# Reading a minibinder's interface with a Sphingomonas PqqD family protein

The target is a PqqD family protein from Sphingomonas, possibly a single domain of it: MPPTLSDRIVWQDVEGELVLFDLRDEKYHGLNPIASEIWRSIARGEDVDAIVDTLAACHDAPRATVAADVRAFVTQALADGLLEPDDQSR

The starting design is an 81-residue minibinder: SKLSKAEKEFIKSLPPELLEEAIEIGKRMAEKLRTTGESPEAILEEFFEEVVKALNRLQPGRTITKKELEIIAIYVKNAIN

The predicted pose of the binder on its target:
Amino acid sequence: MPPTLSDRIVWQDVEGELVLFDLRDEKYHGLNPIASEIWRSIARGEDVDAIVDTLAACHDAPRATVAADVRAFVTQALADGLLEPDDQSR
Amino acid sequence: SKLSKAEKEFIKSLPPELLEEAIEIGKRMAEKLRTTGESPEAILEEFFEEVVKALNRLQPGRTITKKELEIIAIYVKNAIN
């Protein structure tokens, strides 16, 4: 089940890179272009496997490498509270 | 000056390259303020966003608070006088 954006996060697109602002702790987070695309895909409700497939094809990169990078982004974003786990299973 | 001792220590913790870039961003924002109808508040937020983008490039993953960005804005204002 894909994670969802925390509702306290707002963001702006700064020439292809997202700048996130966390309303709870007033911290800014910058995302590089790849992380920004992952964020946009999650915001659209896209499945993580679909994100991985798209990025691997676009960059002509091994799927396993891309999957690890996407997983690392999601894991860190969950730890930072930028994303919330999907709670539909509970 | 305007910055406390703690605020000066924060400035020293930043990459010198970030401070140089923030000054250039500040010059562009000062020009936008003079030449467009954008409010000072909108210009300041643009300054913050550009600095955050630069910080992420120079020190990936480093976060920064709004209050810390305000300290950088004061530093930059002082530097471009």

The site consists mostly of target strands spanning Gln12 to Val19 and Glu26 to Leu31. The binder covers it with helix 3, helix 4 and the loop between them.

All structures and binding effects here are computer predictions, not laboratory measurements. Each variant is made from the best design so far, called the template, and compared with it. Substitutions are always in the binder.

## Asn56Arg + Ile64Val

Q: What follows from an arginine in helix 3 and a valine in the loop?

A: The predicted effect is strongly negative. In the template, Asn56 hydrogen-bonds to the backbone of target Gly30, and Ile64 pairs backbone to backbone with target Tyr28. The variant has no reliable docked position, and either substitution could be responsible.

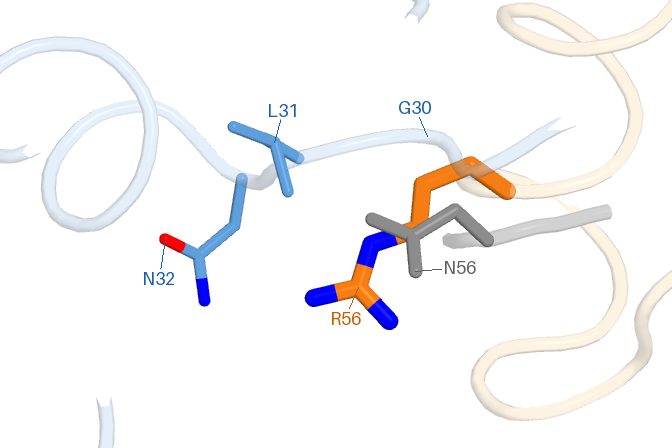
Asn56Arg near target Gly30, Leu31 and Asn32, with the old side chain gray, the new one orange and target residues blue. Here and below, any dashes link polar atoms that lie close in one sampled model; the text follows the consensus of the predictions, so the two can differ.

## Asn56His

Q: Can histidine stand in for asparagine at position 56?

A: This is computed to be very unfavorable, with no dependable binding mode. Histidine can form hydrogen bonds, but its ring may not fit where the small amide nestles against target Gly30.

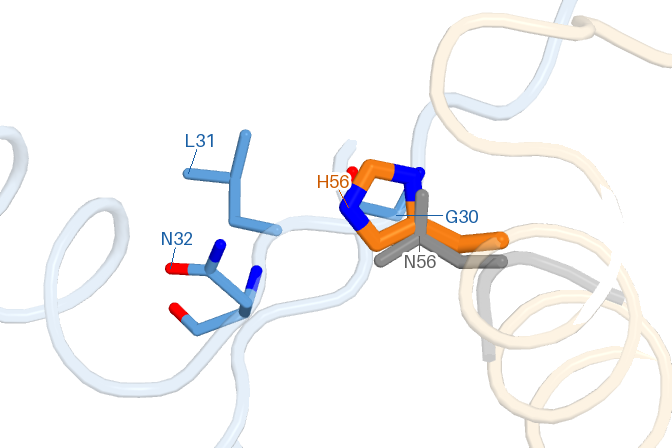
Asn56His beside target Gly30, Leu31 and Asn32.

## Glu49Gln + Thr63Pro

Q: What about removing a charge from helix 3 and putting proline in the loop?

A: The pair is superior by the score and becomes the template. Gln49 keeps the glutamate's contacts with target Gln12 and Val19 and adds Val14. Pro63 touches target Lys27 as well as His29. Binder Glu45 gains packing on target Tyr28, and binder Thr65 on target Lys27.

A neutral amide may suit the valines better, and proline may stiffen the loop, but their contributions cannot be separated.

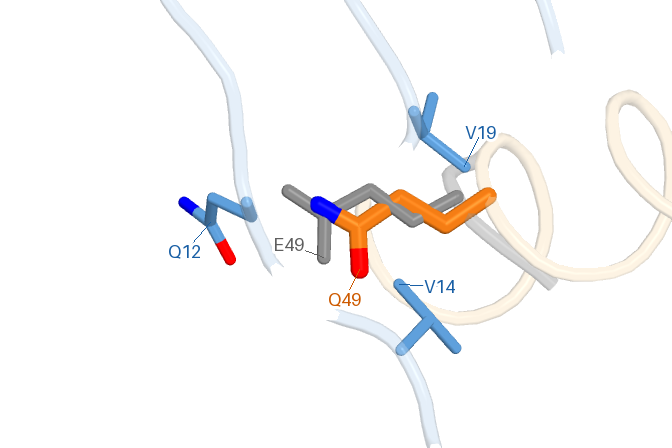
Glu49Gln with target Gln12, Val14 and Val19.

## Val52Pro + Leu69Ile

Q: How does proline in helix 3 fare alongside isoleucine in helix 4?

A: The pair is inferior by the score. Position 52 still contacts target Val19 and Tyr28, and position 69 still meets Tyr28, but binder Glu45 loses its hydrogen bond and packing with that tyrosine. Proline may distort the helix, though isoleucine could also contribute.

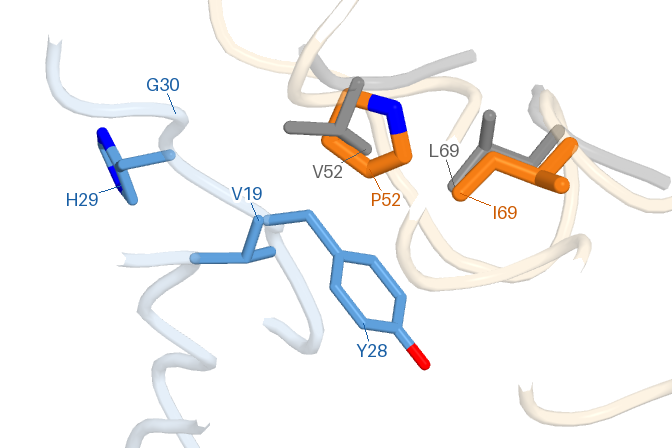
Val52Pro + Leu69Ile around target Val19, Tyr28, His29 and Gly30.

## Leu69Trp

Q: What does a large aromatic ring do in helix 4?

A: Its predicted effect is sharply negative, and the binder's placement becomes uncertain. Leu69 rests against target Tyr28, probably in a space too tight for tryptophan.

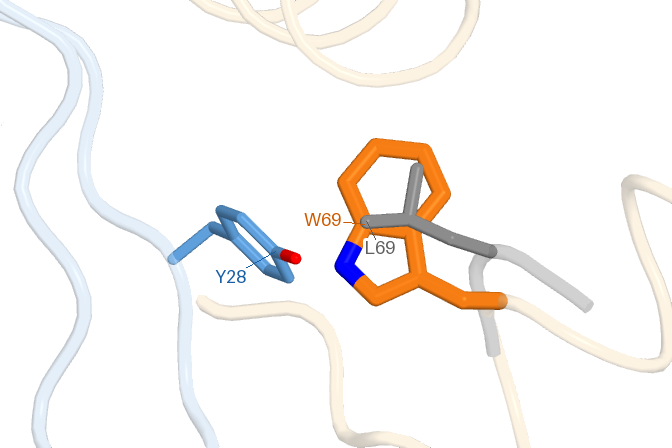
Leu69Trp by target Tyr28, overlaid on the template's pose.

## Phe48Trp + Pro63Ile

Q: What happens with tryptophan in helix 3 and isoleucine in the loop?

A: The variant is far inferior by the score and finds no convincing pose. Phe48 had leaned on target Tyr28, and Pro63 on target Lys27 and His29. Crowding at the tyrosine or a looser loop might explain it.

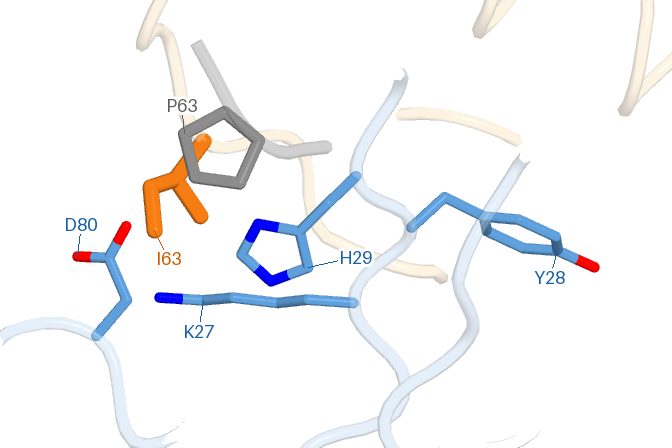
Pro63Ile near target Lys27, Tyr28 and His29, overlaid on the template's pose.

## Asn56Met

Q: Does a flexible, nonpolar side chain suit position 56?

A: Methionine is computed to be highly unfavorable, leaving the docking unresolved. Its side chain cannot donate the hydrogen bond that asparagine likely offers the backbone of target Gly30.

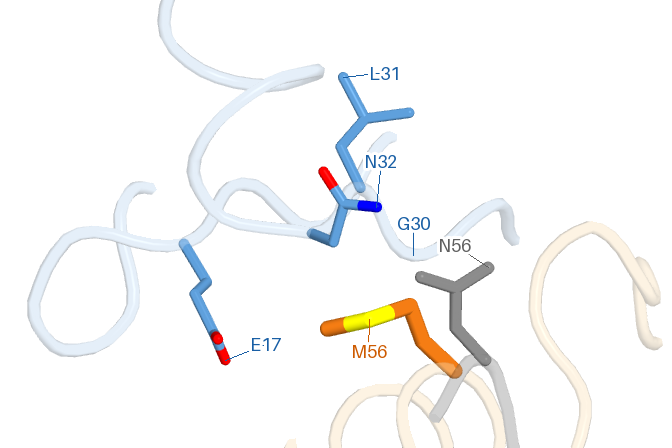
Asn56Met among target Glu17, Gly30, Leu31 and Asn32.

## Ile64Gln + Lys66Tyr

Q: How do glutamine in the loop and tyrosine in helix 4 perform?

A: The predicted effect is heavily negative, with no trustworthy complex. Ile64 and Lys66 form main-chain hydrogen bonds with target Tyr28 and Glu26, respectively. New side chains could in principle keep these, so the contacts alone do not explain the result.

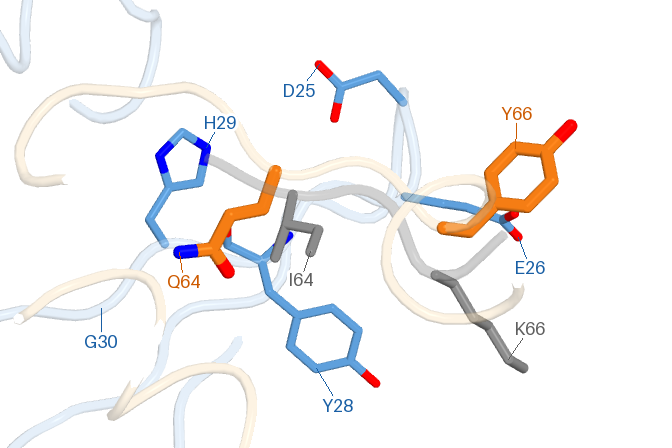
Ile64Gln + Lys66Tyr near target Glu26, Tyr28 and His29, overlaid on the template's pose.

## Glu50Val + Leu69Lys

Q: What if helix 3 loses a charge and helix 4 gains one?

A: This is computed to be very unfavorable, and no clear pose emerges. Glu50 only grazes target Val14, whereas Leu69 sits against target Tyr28. Burying a charged lysine there is the likelier problem, though it is not tested alone.

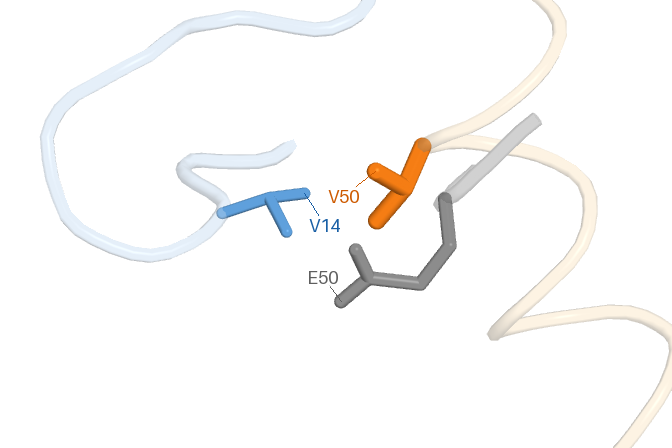
Glu50Val near target Val14, overlaid on the template's pose.

## Ile64Val + Leu69Glu

Q: What comes of a smaller loop residue plus an acid in helix 4?

A: By the score, the variant is much inferior, and its placement is unreliable. Valine could retain the backbone bond to target Tyr28, but glutamate replaces leucine's nonpolar contact with a charge, which is plausibly costly.

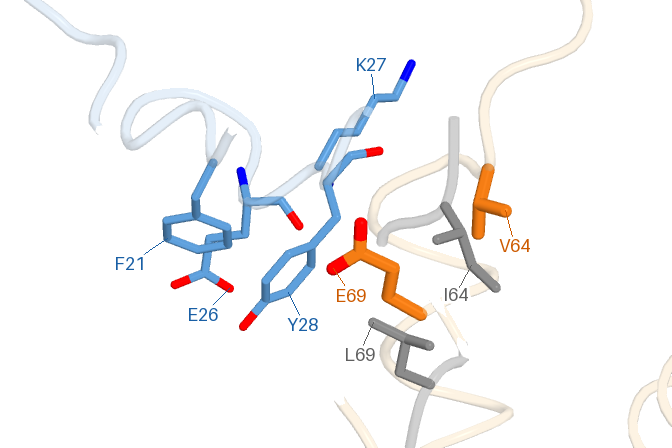
Ile64Val + Leu69Glu near target Phe21, Glu26, Lys27 and Tyr28, overlaid on the template's pose.

## Asn56Gln

Q: Does lengthening the amide by one carbon matter?

A: The predicted effect is large and negative. Gln56 still touches target Gly30 but loses the hydrogen bond to its backbone. Since the chemical group is unchanged, reach and geometry appear decisive.

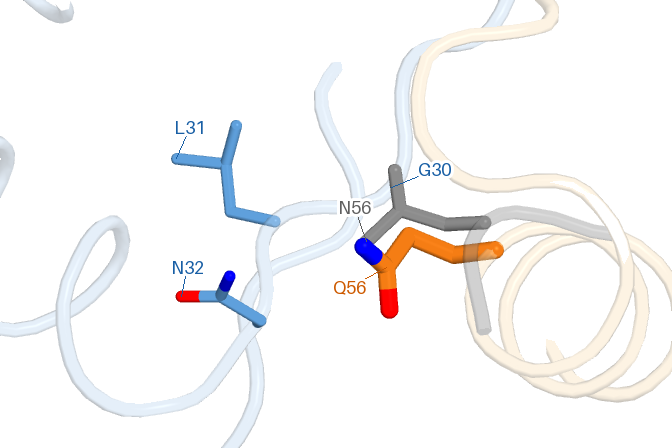
Asn56Gln beside target Gly30, Leu31 and Asn32.

## Phe48Ile

Q: Can isoleucine take the place of this helix 3 aromatic?

A: The substitution is computed to be strongly unfavorable. Ile48 still meets target Tyr28, and binder Lys66 now does too, while binder Glu45 stops packing there. A flat ring probably cradles the tyrosine better than a branched chain.

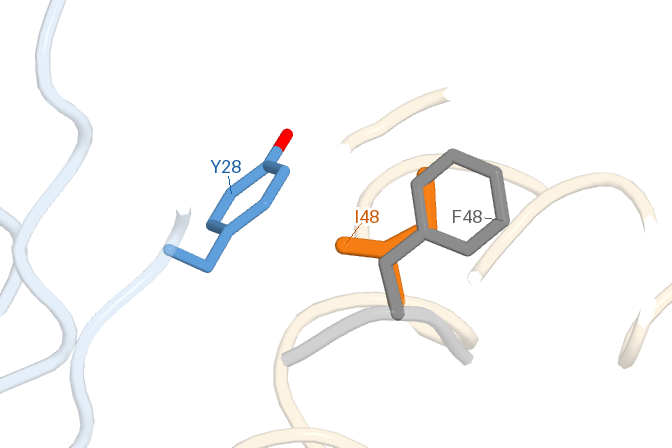
Phe48Ile against target Tyr28.

## Asn56Arg

Q: How does arginine at position 56 behave on its own?

A: It is far inferior by the score, with no credible docking. Arginine is presumably too long to reproduce asparagine's bond to target Gly30. This substitution could by itself account for the first variant's result.

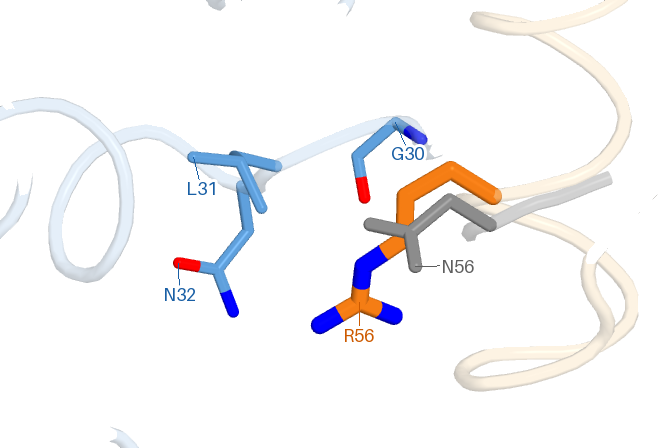
Asn56Arg beside target Gly30, Leu31 and Asn32.

## Glu50Lys

Q: What does reversing a charge on helix 3 do?

A: The predicted effect is positive, and this variant becomes the template. Glu50 brushed target Val14; Lys50 brushes both Val14 and Glu15, without a salt bridge. In the starting design, Glu50 lay near the like-charged target Glu15, so a better charge match is a reasonable explanation.

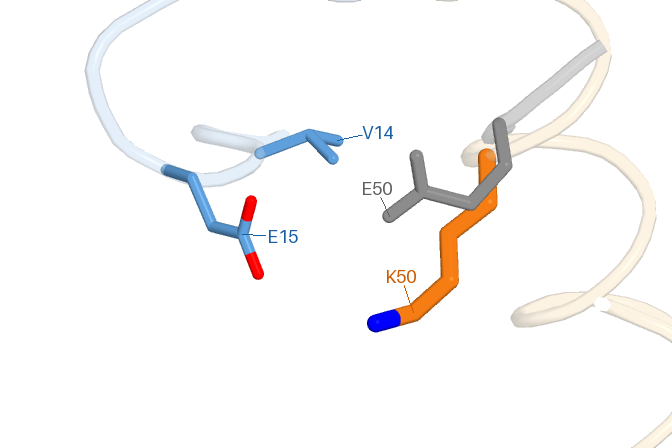
Glu50Lys near target Val14 and Glu15.

## Gln49Asn + Pro63Tyr

Q: How does a shorter amide in helix 3 combine with an aromatic in the loop?

A: The combination is computed to be very unfavorable. Asn49 keeps the contact with target Gln12, and Tyr63 touches target Lys27 and His29, where this template's proline touches only His29. Binder Thr65 loses target Lys27. These modest shifts do not explain so large a drop.

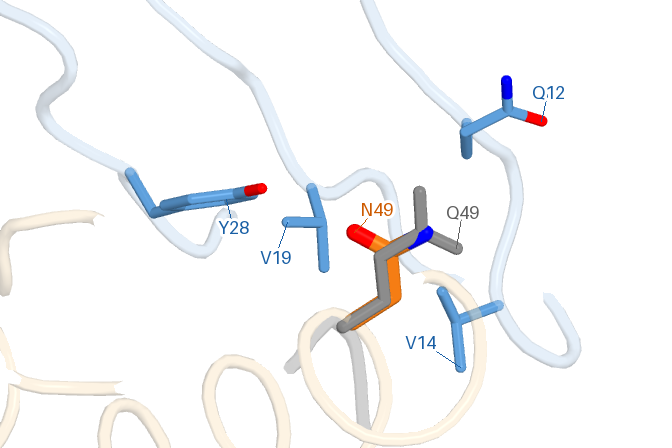
Gln49Asn with target Gln12, Val14, Val19 and Tyr28.

## Lys53Leu + Ile64Leu

Q: What is the effect of leucines in both helix 3 and the loop?

A: The pair is computed to be favorable and becomes the template. Position 53 gives up a salt bridge with target Glu15 and a hydrogen bond to the backbone of target Val14. Leu53 keeps packing on target Val14 and Glu17 and adds Val19 and Gly30, while Leu64 preserves the backbone bond to target Tyr28.

Binder Gln49 regains target Val19, binder Val52 reaches target His29, and binder Arg57 forms a salt bridge with target Glu17. Fuller nonpolar packing may outweigh the lost polar bonds, although neither leucine is tested alone.

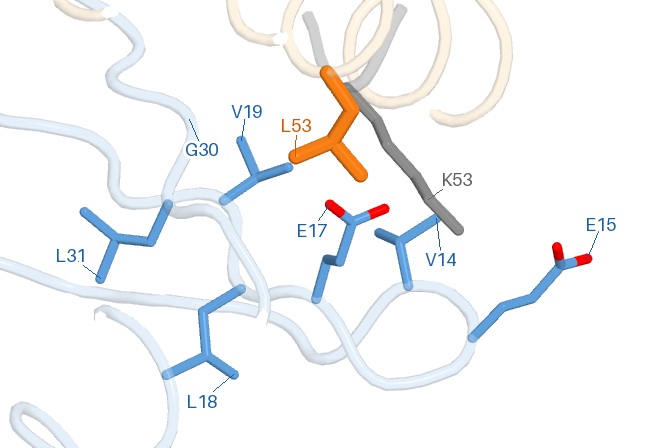
Lys53Leu among target Val14, Glu15, Glu17, Val19 and Gly30.

## Val52His

Q: How does histidine fare at position 52 of helix 3?

A: The predicted effect is severely negative, with no settled pose. Val52 fits against target Tyr28 and His29, where a larger, polar ring probably lacks room.

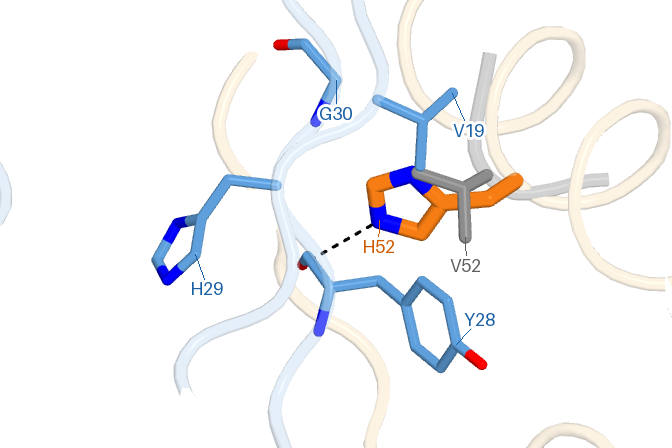
Val52His by target Val19, Tyr28, His29 and Gly30.

## Glu45Ser + Leu69Phe

Q: What follows from serine in helix 3 and phenylalanine in helix 4?

A: The variant is greatly inferior by the score. Both original residues contacted target Tyr28, Glu45 with a hydrogen bond, but neither replacement keeps a stable contact with the target. Binder Gln49 gains a hydrogen bond to target Gln12, while binder Arg57 loses its salt bridge. Serine may be too short, phenylalanine too bulky, or both.

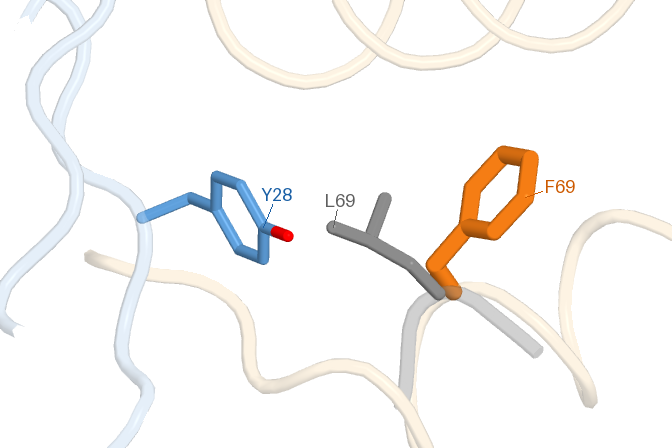
Leu69Phe near target Tyr28.

## The final design

The best design carries Glu49Gln + Glu50Lys + Lys53Leu + Thr63Pro + Ile64Leu. It is far superior to the start by the score, and its interface is predicted with confidence.

Its sequence is: SKLSKAEKEFIKSLPPELLEEAIEIGKRMAEKLRTTGESPEAILEEFFQKVVLALNRLQPGRPLTKKELEIIAIYVKNAIN

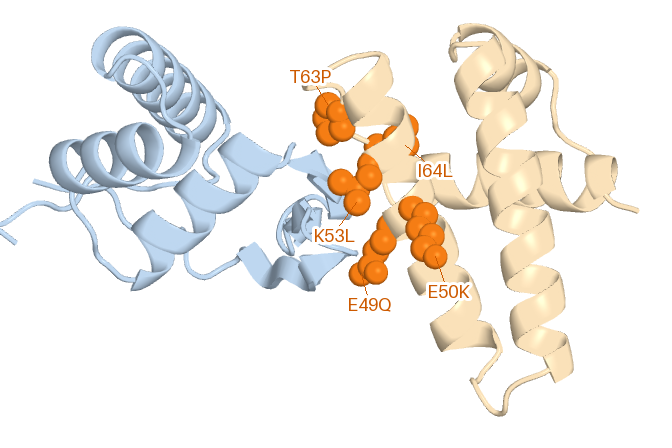
The final complex, with the target pale blue, the binder pale orange and side chains differing from the start as orange spheres.

## What this target wants

The predictions favor a snug enclosure of target Tyr28: aromatic Phe48, compact nonpolar Val52 and Leu69, and a hydrogen bond from Glu45. They also favor keeping Asn56, whose short amide reaches the backbone of target Gly30.

Binder residues 64 and 66 pair with the target strand through their backbones, with Pro63 and Thr65 packing alongside. Near target Val14 and Val19, the favored designs carry neutral Gln49 and nonpolar Leu53, though each arrived with a second substitution. Positive Lys50 and Arg57 complement target Glu15 and Glu17.

The predictions argue against replacing Asn56, losing the ring at 48, adding bulk or charge at 69, and putting histidine or proline at 52. The evidence on those charges and that proline comes only from paired substitutions.